# Side-chain substitutions in a minibinder designed against HECD-1

The target was the MIB/HERC2 domain of the E3 ubiquitin-protein ligase HECD-1 from Caenorhabditis elegans.

Target sequence: RSRGSYKISESKSKVVRGKDWRWEDQDGGEGKFGRITSPPESGWVDVTWDNGNANSYRFGANGNFDIERVTST

Starting binder: SEKEYEEIKKLAAEQVEELKKLGMSEKNLKNFAQHVKMILENYPPEEALKRVQQTFADYVAKALARLAAAAQ

The two are predicted to dock like this:
Amino acid sequence: RSRGSYKISESKSKVVRGKDWRWEDQDGGEGKFGRITSPPESGWVDVTWDNGNANSYRFGANGNFDIERVTST
Amino acid sequence: SEKEYEEIKKLAAEQVEELKKLGMSEKNLKNFAQHVKMILENYPPEEALKRVQQTFADYVAKALARLAAAAQ
Repeated sequence: RSRGSYKISESKSKVVRGKDWRWEDQDGGEGKFGRITSPPESGWVDVTWDNGNANSYRFGANGNFDIERVTST
Repeated sequence: SEKEYEEIKKLAAEQVEELKKLGMSEKNLKNFAQHVKMILENYPPEEALKRVQQTFADYVAKALARLAAAAQ
């Protein structure tokens, strides 16, 4: 059935800057949140930050993490 | 020094053309340019150059990984 398409739209992961962050205040500052807006591609994802900024970030590419997933809030 | 920043901007423009040749989308080219802009706004020329070159290397690796995946 069409079970997957509805749930996919609700699966955007919440993120914060990660251990290899190098983008100053693109995220709005330490501890500010964003959402993943694309599927992972070769260890990269698109993120839109709560401040409205958006870019591509490493999420595992060559072992580097510009962002980290927030697993509990 | 303004001249050093202009040389880095020229390098970055050449890097954009290389990324285009590797098949990078307009969206990803814009994302690269935004990263470079942030670097130039926040770092002195010597450090900015290092960071621009590292960013370019990361984007080349991204493009090559995408091409390798598409070839399978």

Every structure and outcome here was computed, and none was checked by experiment.

## 1. p.Lys62Arg

We began in the binder's third helix, where Lys62 lay against target Trp44. When p.Lys62Arg was modeled, the complex was stabilized, and this variant became the incumbent, our best design so far. Arginine kept the tryptophan contact and added a hydrogen bond to target Ser56, probably thanks to its longer reach and flat guanidinium group.

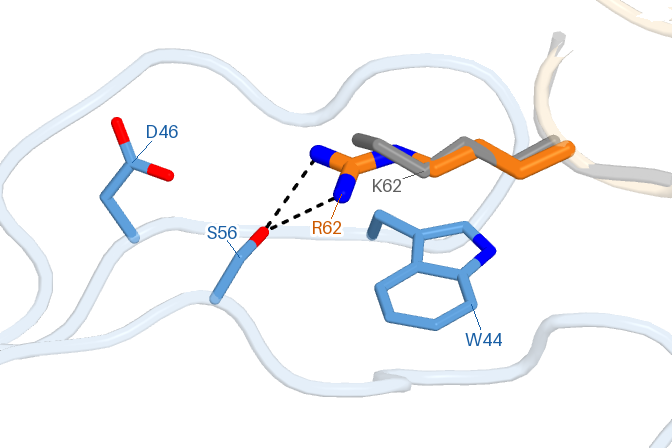
Here is p.Lys62Arg, old side chain gray and new orange, with target Trp44, Asp46 and Ser56 in blue. Dashes in these pictures mark polar contacts in a single prediction; the text follows the consensus of the predictions, so the two can differ.

## 2. p.Asn28Gln + p.Asn31His + p.Arg66Val

In binder helix 2, Asn28 grazed target Asp46 and Ser56, while Asn31 met target Asn55 and Ser56. In helix 3, Arg66 touched target Glu41. Applied to the incumbent, these substitutions were predicted to favor binding, and all were carried forward. Gln28 hydrogen-bonded to Glu41, His31 bonded to Ser56's backbone and side chain, and Val66 still touched Glu41. The new bonds plausibly helped, though no substitution was isolated here.

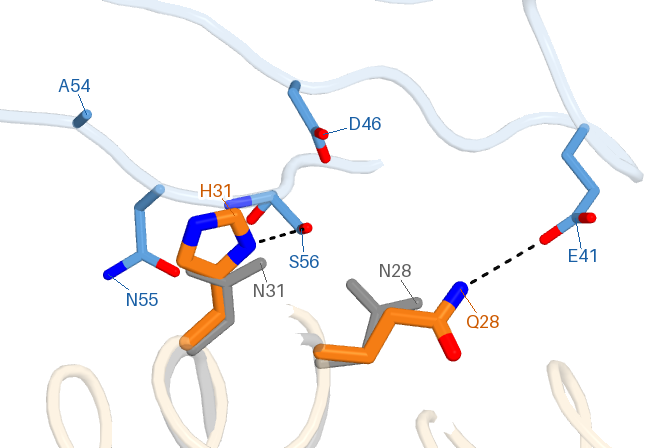
We see p.Asn31His and p.Asn28Gln with target Glu41, Asp46, Asn55 and Ser56.

## 3. p.His35Gln + p.Arg62Phe

Binder His35, in helix 2, touched target Trp23 and hydrogen-bonded to target Asn55 and the Ser56 backbone; binder Arg62 spanned Trp44 and Ser56. With the incumbent as baseline, the pair left predicted affinity about level and was not kept. Gln35 bonded to target Gln26 and Asn55, while Phe62 lay against Glu41 and Trp44. These contacts may have offset the lost bonds to Ser56.

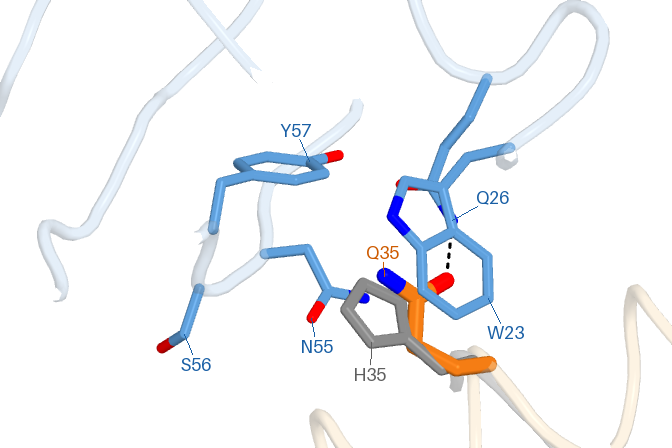
This is p.His35Gln among target Trp23, Gln26, Asn55 and Ser56.

## 4. p.Asp58Tyr

Binder Asp58, in helix 3, formed salt bridges with target Arg22 and Arg58 and touched Trp44. We evaluated p.Asp58Tyr for its effect on binding, and the prediction was strongly unfavorable. Tyrosine touched the same residues but made no salt bridges, suggesting that bulk could not replace negative charge.

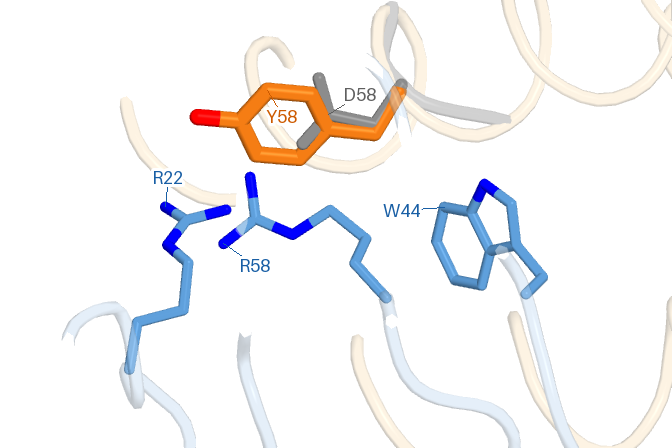
Target Arg22, Trp44 and Arg58 appear with p.Asp58Tyr.

## 5. p.His31Asn + p.Met38Asn + p.Arg62Lys

Binder His31 and Arg62 hydrogen-bonded to target Ser56, and Met38, in helix 2, rested on target Glu24 and Gln26. When these substitutions were modeled, the complex was destabilized. Asn31 still bonded to Ser56, Asn38 reached the backbone of target Trp23, and Lys62 paired with target Glu41. However, the bonds to Ser56's backbone disappeared, as did binder Asp58's bridge to target Arg58, perhaps outweighing the gains.

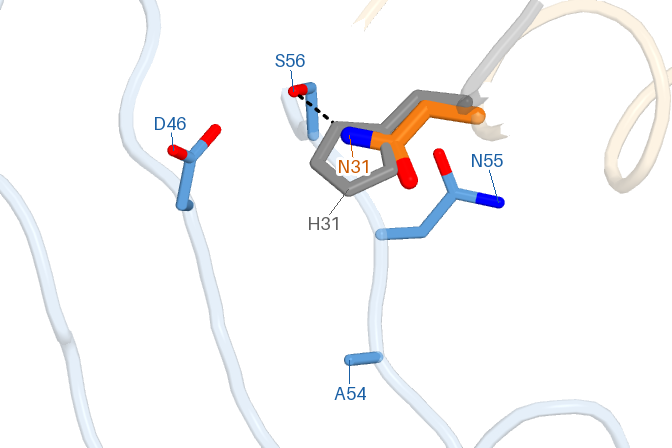
Here is p.His31Asn beside target Asp46, Ala54, Asn55 and Ser56.

## 6. p.His31Lys

Binder His31 sat on the target strand carrying Asn55 and Ser56. Applied to the incumbent, p.His31Lys was predicted to disfavor binding strongly. Lysine stayed against the strand but lost the Ser56 hydrogen bonds, and binder Asp58 lost its bridge to target Arg22. A flexible amine apparently could not reproduce the ring's bonding geometry.

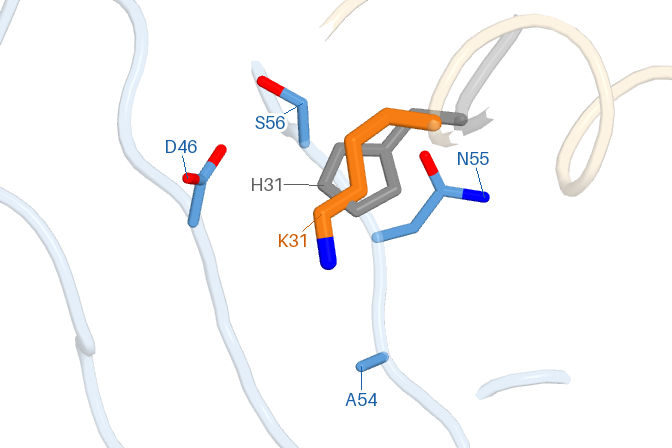
We see p.His31Lys with target Asp46, Ala54, Asn55 and Ser56.

## 7. p.Ser25Thr + p.His31Lys

Ser25, in a binder loop, had no lasting target contact, whereas His31 engaged target Asn55 and Ser56. Relative to the incumbent, the pair sharply lowered predicted affinity. Thr25 also found no steady partner, and Lys31 touched only Asn55. Given the previous variant, lysine was the likelier cause.

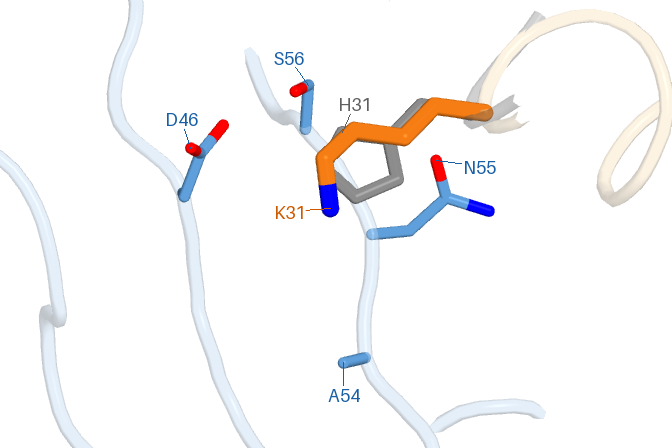
This variant's p.His31Lys appears with target Asp46, Ala54, Asn55 and Ser56.

## 8. p.His31Phe

Binder His31 offered target Ser56 a flat ring with hydrogen-bonding nitrogens. We evaluated p.His31Phe, and the computed call on binding was unfavorable. Phenylalanine spread across target Asp46, Ala54, Asn55 and Ser56 without hydrogen bonding. Considering asparagine and lysine too, this site seemed to reward histidine's combination of shape and polarity.

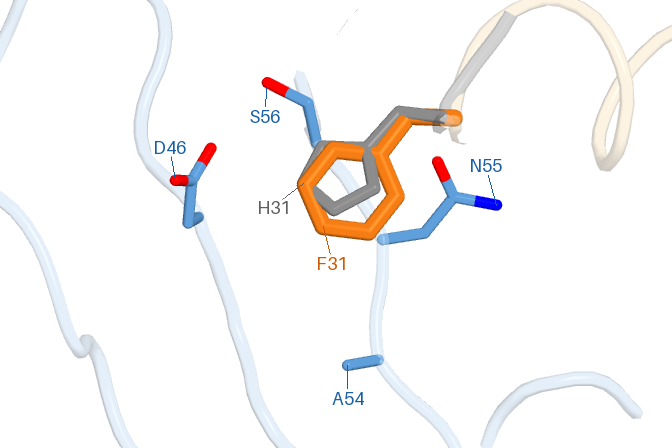
This is p.His31Phe near target Asp46, Ala54, Asn55 and Ser56.

## 9. p.Arg62Tyr + p.Ala65Gln

Back in binder helix 3, Arg62 contacted target Trp44 and Ser56, and Ala65 just brushed target Ser42. When the pair was modeled, the complex's stability was essentially unaffected, so the incumbent stayed. Tyr62 lay against Trp44 and hydrogen-bonded to target Glu41, while Gln65 settled against Ser42. Those gains may have balanced reduced bonding to Ser56.

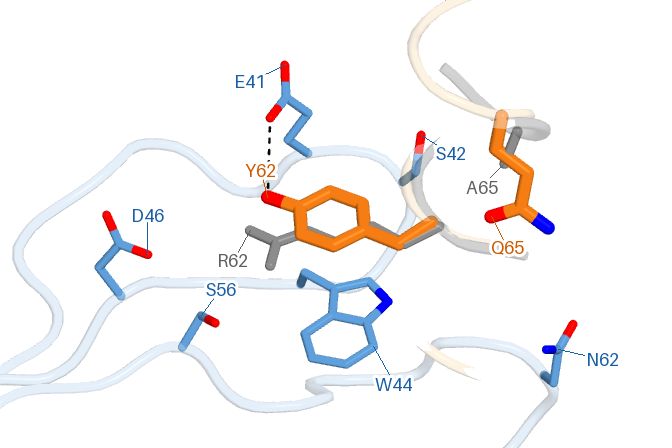
Here are p.Arg62Tyr and p.Ala65Gln with target Glu41, Ser42, Trp44 and Ser56.

## 10. p.Arg62Gln

Binder Arg62, which covered target Trp44 and bonded to Ser56, now changed alone. Applied to the incumbent, p.Arg62Gln disfavored predicted binding. Glutamine still touched Trp44, but neither it nor binder His31 bonded to the Ser56 side chain. Binder Gln28 and Tyr59 did so instead, apparently without making up the loss.

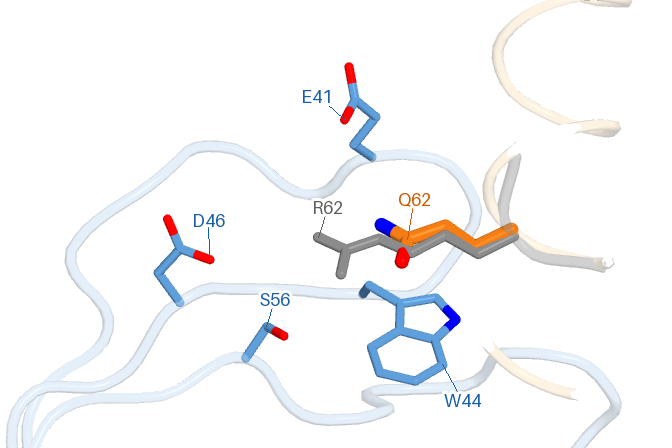
Target Glu41, Trp44, Asp46 and Ser56 appear with p.Arg62Gln.

## 11. p.Tyr43Asn + p.Asp58Gln + p.Arg62Val

Tyr43, in a binder loop, hydrogen-bonded to target Glu24. Binder Asp58 paired with target Arg22 and Arg58, and binder Arg62 met Trp44 and Ser56. With the incumbent as baseline, these substitutions greatly lowered predicted affinity. The binder could not be placed reliably, so we had no contacts to interpret. Losing Asp58's charge was one plausible contributor.

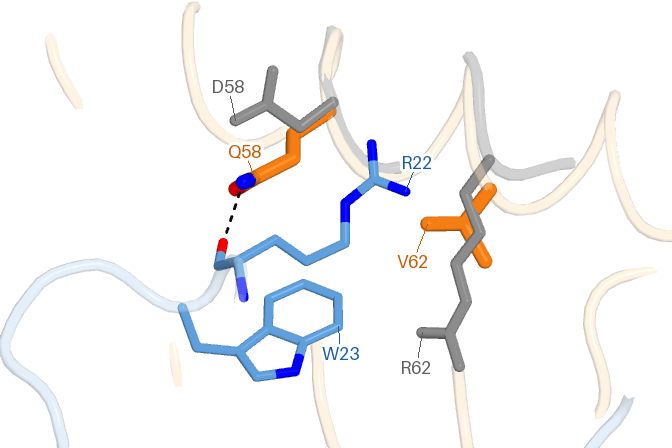
We see p.Asp58Gln and p.Arg62Val with target Arg22 and Trp23, the old binder overlaid on the new pose.

## 12. p.Met38Leu + p.Arg62Val

Binder Met38 leaned on target Glu24 and Gln26, and binder Arg62 engaged Trp44 and Ser56. The pair was evaluated, and the predicted effect on binding was strongly unfavorable. Leu38 added contact with target Trp23, while binder Thr55 lost it; Val62 touched target Glu41, Ser42 and Trp44 without bonding to Ser56. Valine, short and poorly suited to helices, may have hurt, but leucine could not be cleared.

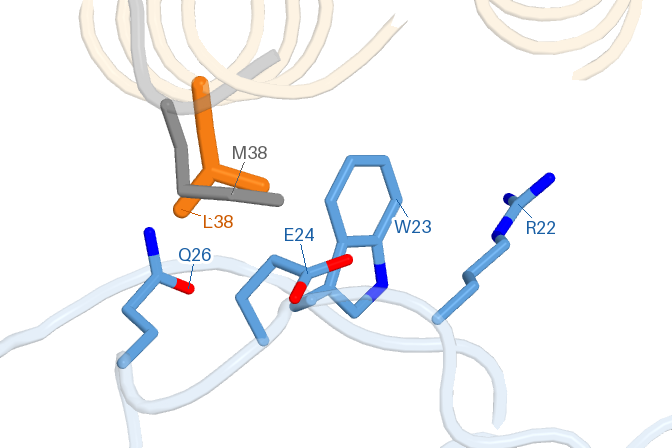
This is p.Met38Leu beside target Arg22, Trp23, Glu24 and Gln26.

## 13. p.Glu14Lys + p.His35Asn

Glu14, in binder helix 1, had no persistent target partner; binder His35 contacted target Trp23, Asn55 and Ser56. When the pair was modeled, the complex was stabilized, making this variant the incumbent. Asn35 touched Trp23 and hydrogen-bonded to target Gln26 and Asn55, and binder Tyr59 gained a bond to Ser56. The compact amide may have fitted better, although Lys14, still without steady contact, could have contributed through longer-range electrostatics.

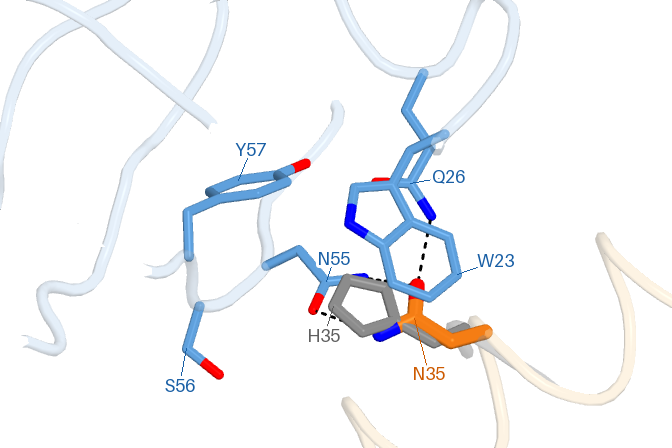
Here is p.His35Asn among target Trp23, Gln26, Asn55 and Ser56.

## 14. p.Ile39Gln

Binder Ile39, in helix 2, nestled against target Trp23. Applied to the incumbent, p.Ile39Gln was predicted to disfavor binding heavily. Glutamine scarcely reached the indole, binder Met38 lost it, and binder His31 lost its bond to the backbone of target Ser56. A polar group probably disrupted the hydrophobic cluster around Trp23.

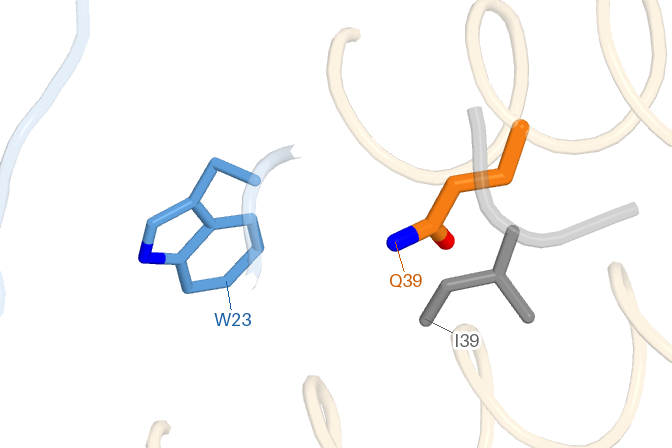
Target Trp23 appears with p.Ile39Gln.

## 15. p.Gln54Tyr

Binder Gln54, in helix 3, only skimmed target Arg22. Against the incumbent, p.Gln54Tyr kept predicted affinity near baseline and was not adopted. Tyrosine found no stable partner, suggesting a peripheral position, and binder Gln28 lost its bond to target Glu41 at little apparent cost.

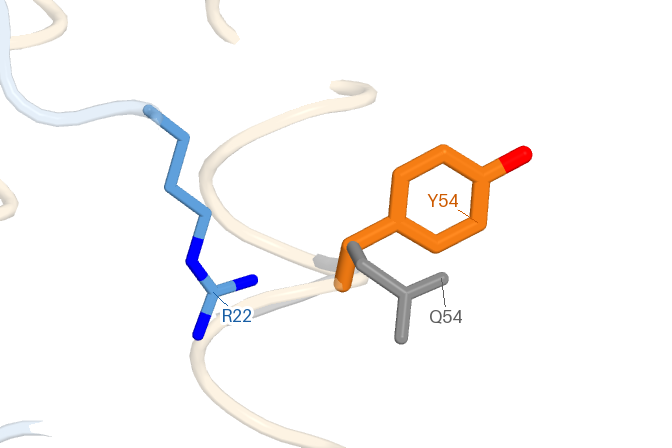
We see p.Gln54Tyr with target Arg22.

## What the predictions favored

The best design was variant 13, carrying p.Glu14Lys + p.Asn28Gln + p.Asn31His + p.His35Asn + p.Lys62Arg + p.Arg66Val. Its interface was confidently modeled, and its predicted binding was far better than the starting design's.

Final sequence: SEKEYEEIKKLAAKQVEELKKLGMSEKQLKHFAQNVKMILENYPPEEALKRVQQTFADYVARALAVLAAAAQ

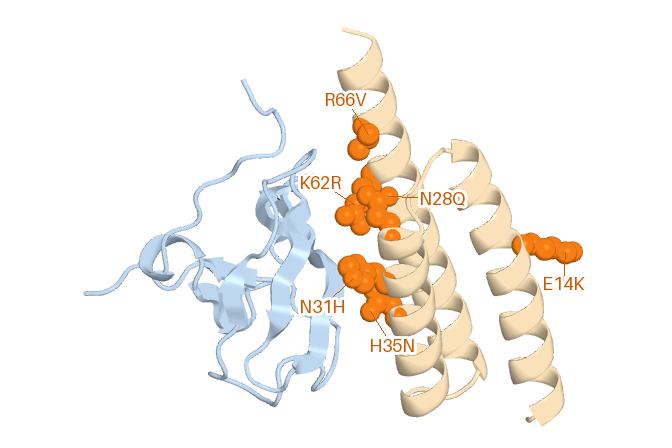
The whole complex shows the target in pale blue, the binder in pale orange and the substituted side chains as orange spheres.

So what did this target want? The predictions favored hydrophobic Ile39 against target Trp23, acidic Asp58 facing target Arg22 and Arg58, and His31 hydrogen-bonding to target Ser56. At binder position 62, they favored arginine across target Trp44 and Ser56, with aromatic rings tolerated in combined variants. Position 35 suited a polar side chain bonding to target Asn55, with asparagine in the best design.

They argued against removing the binder's charge at 58, putting glutamine at 39 or 62, or replacing His31. Valine at 62 was also suspect, though it was never tried alone.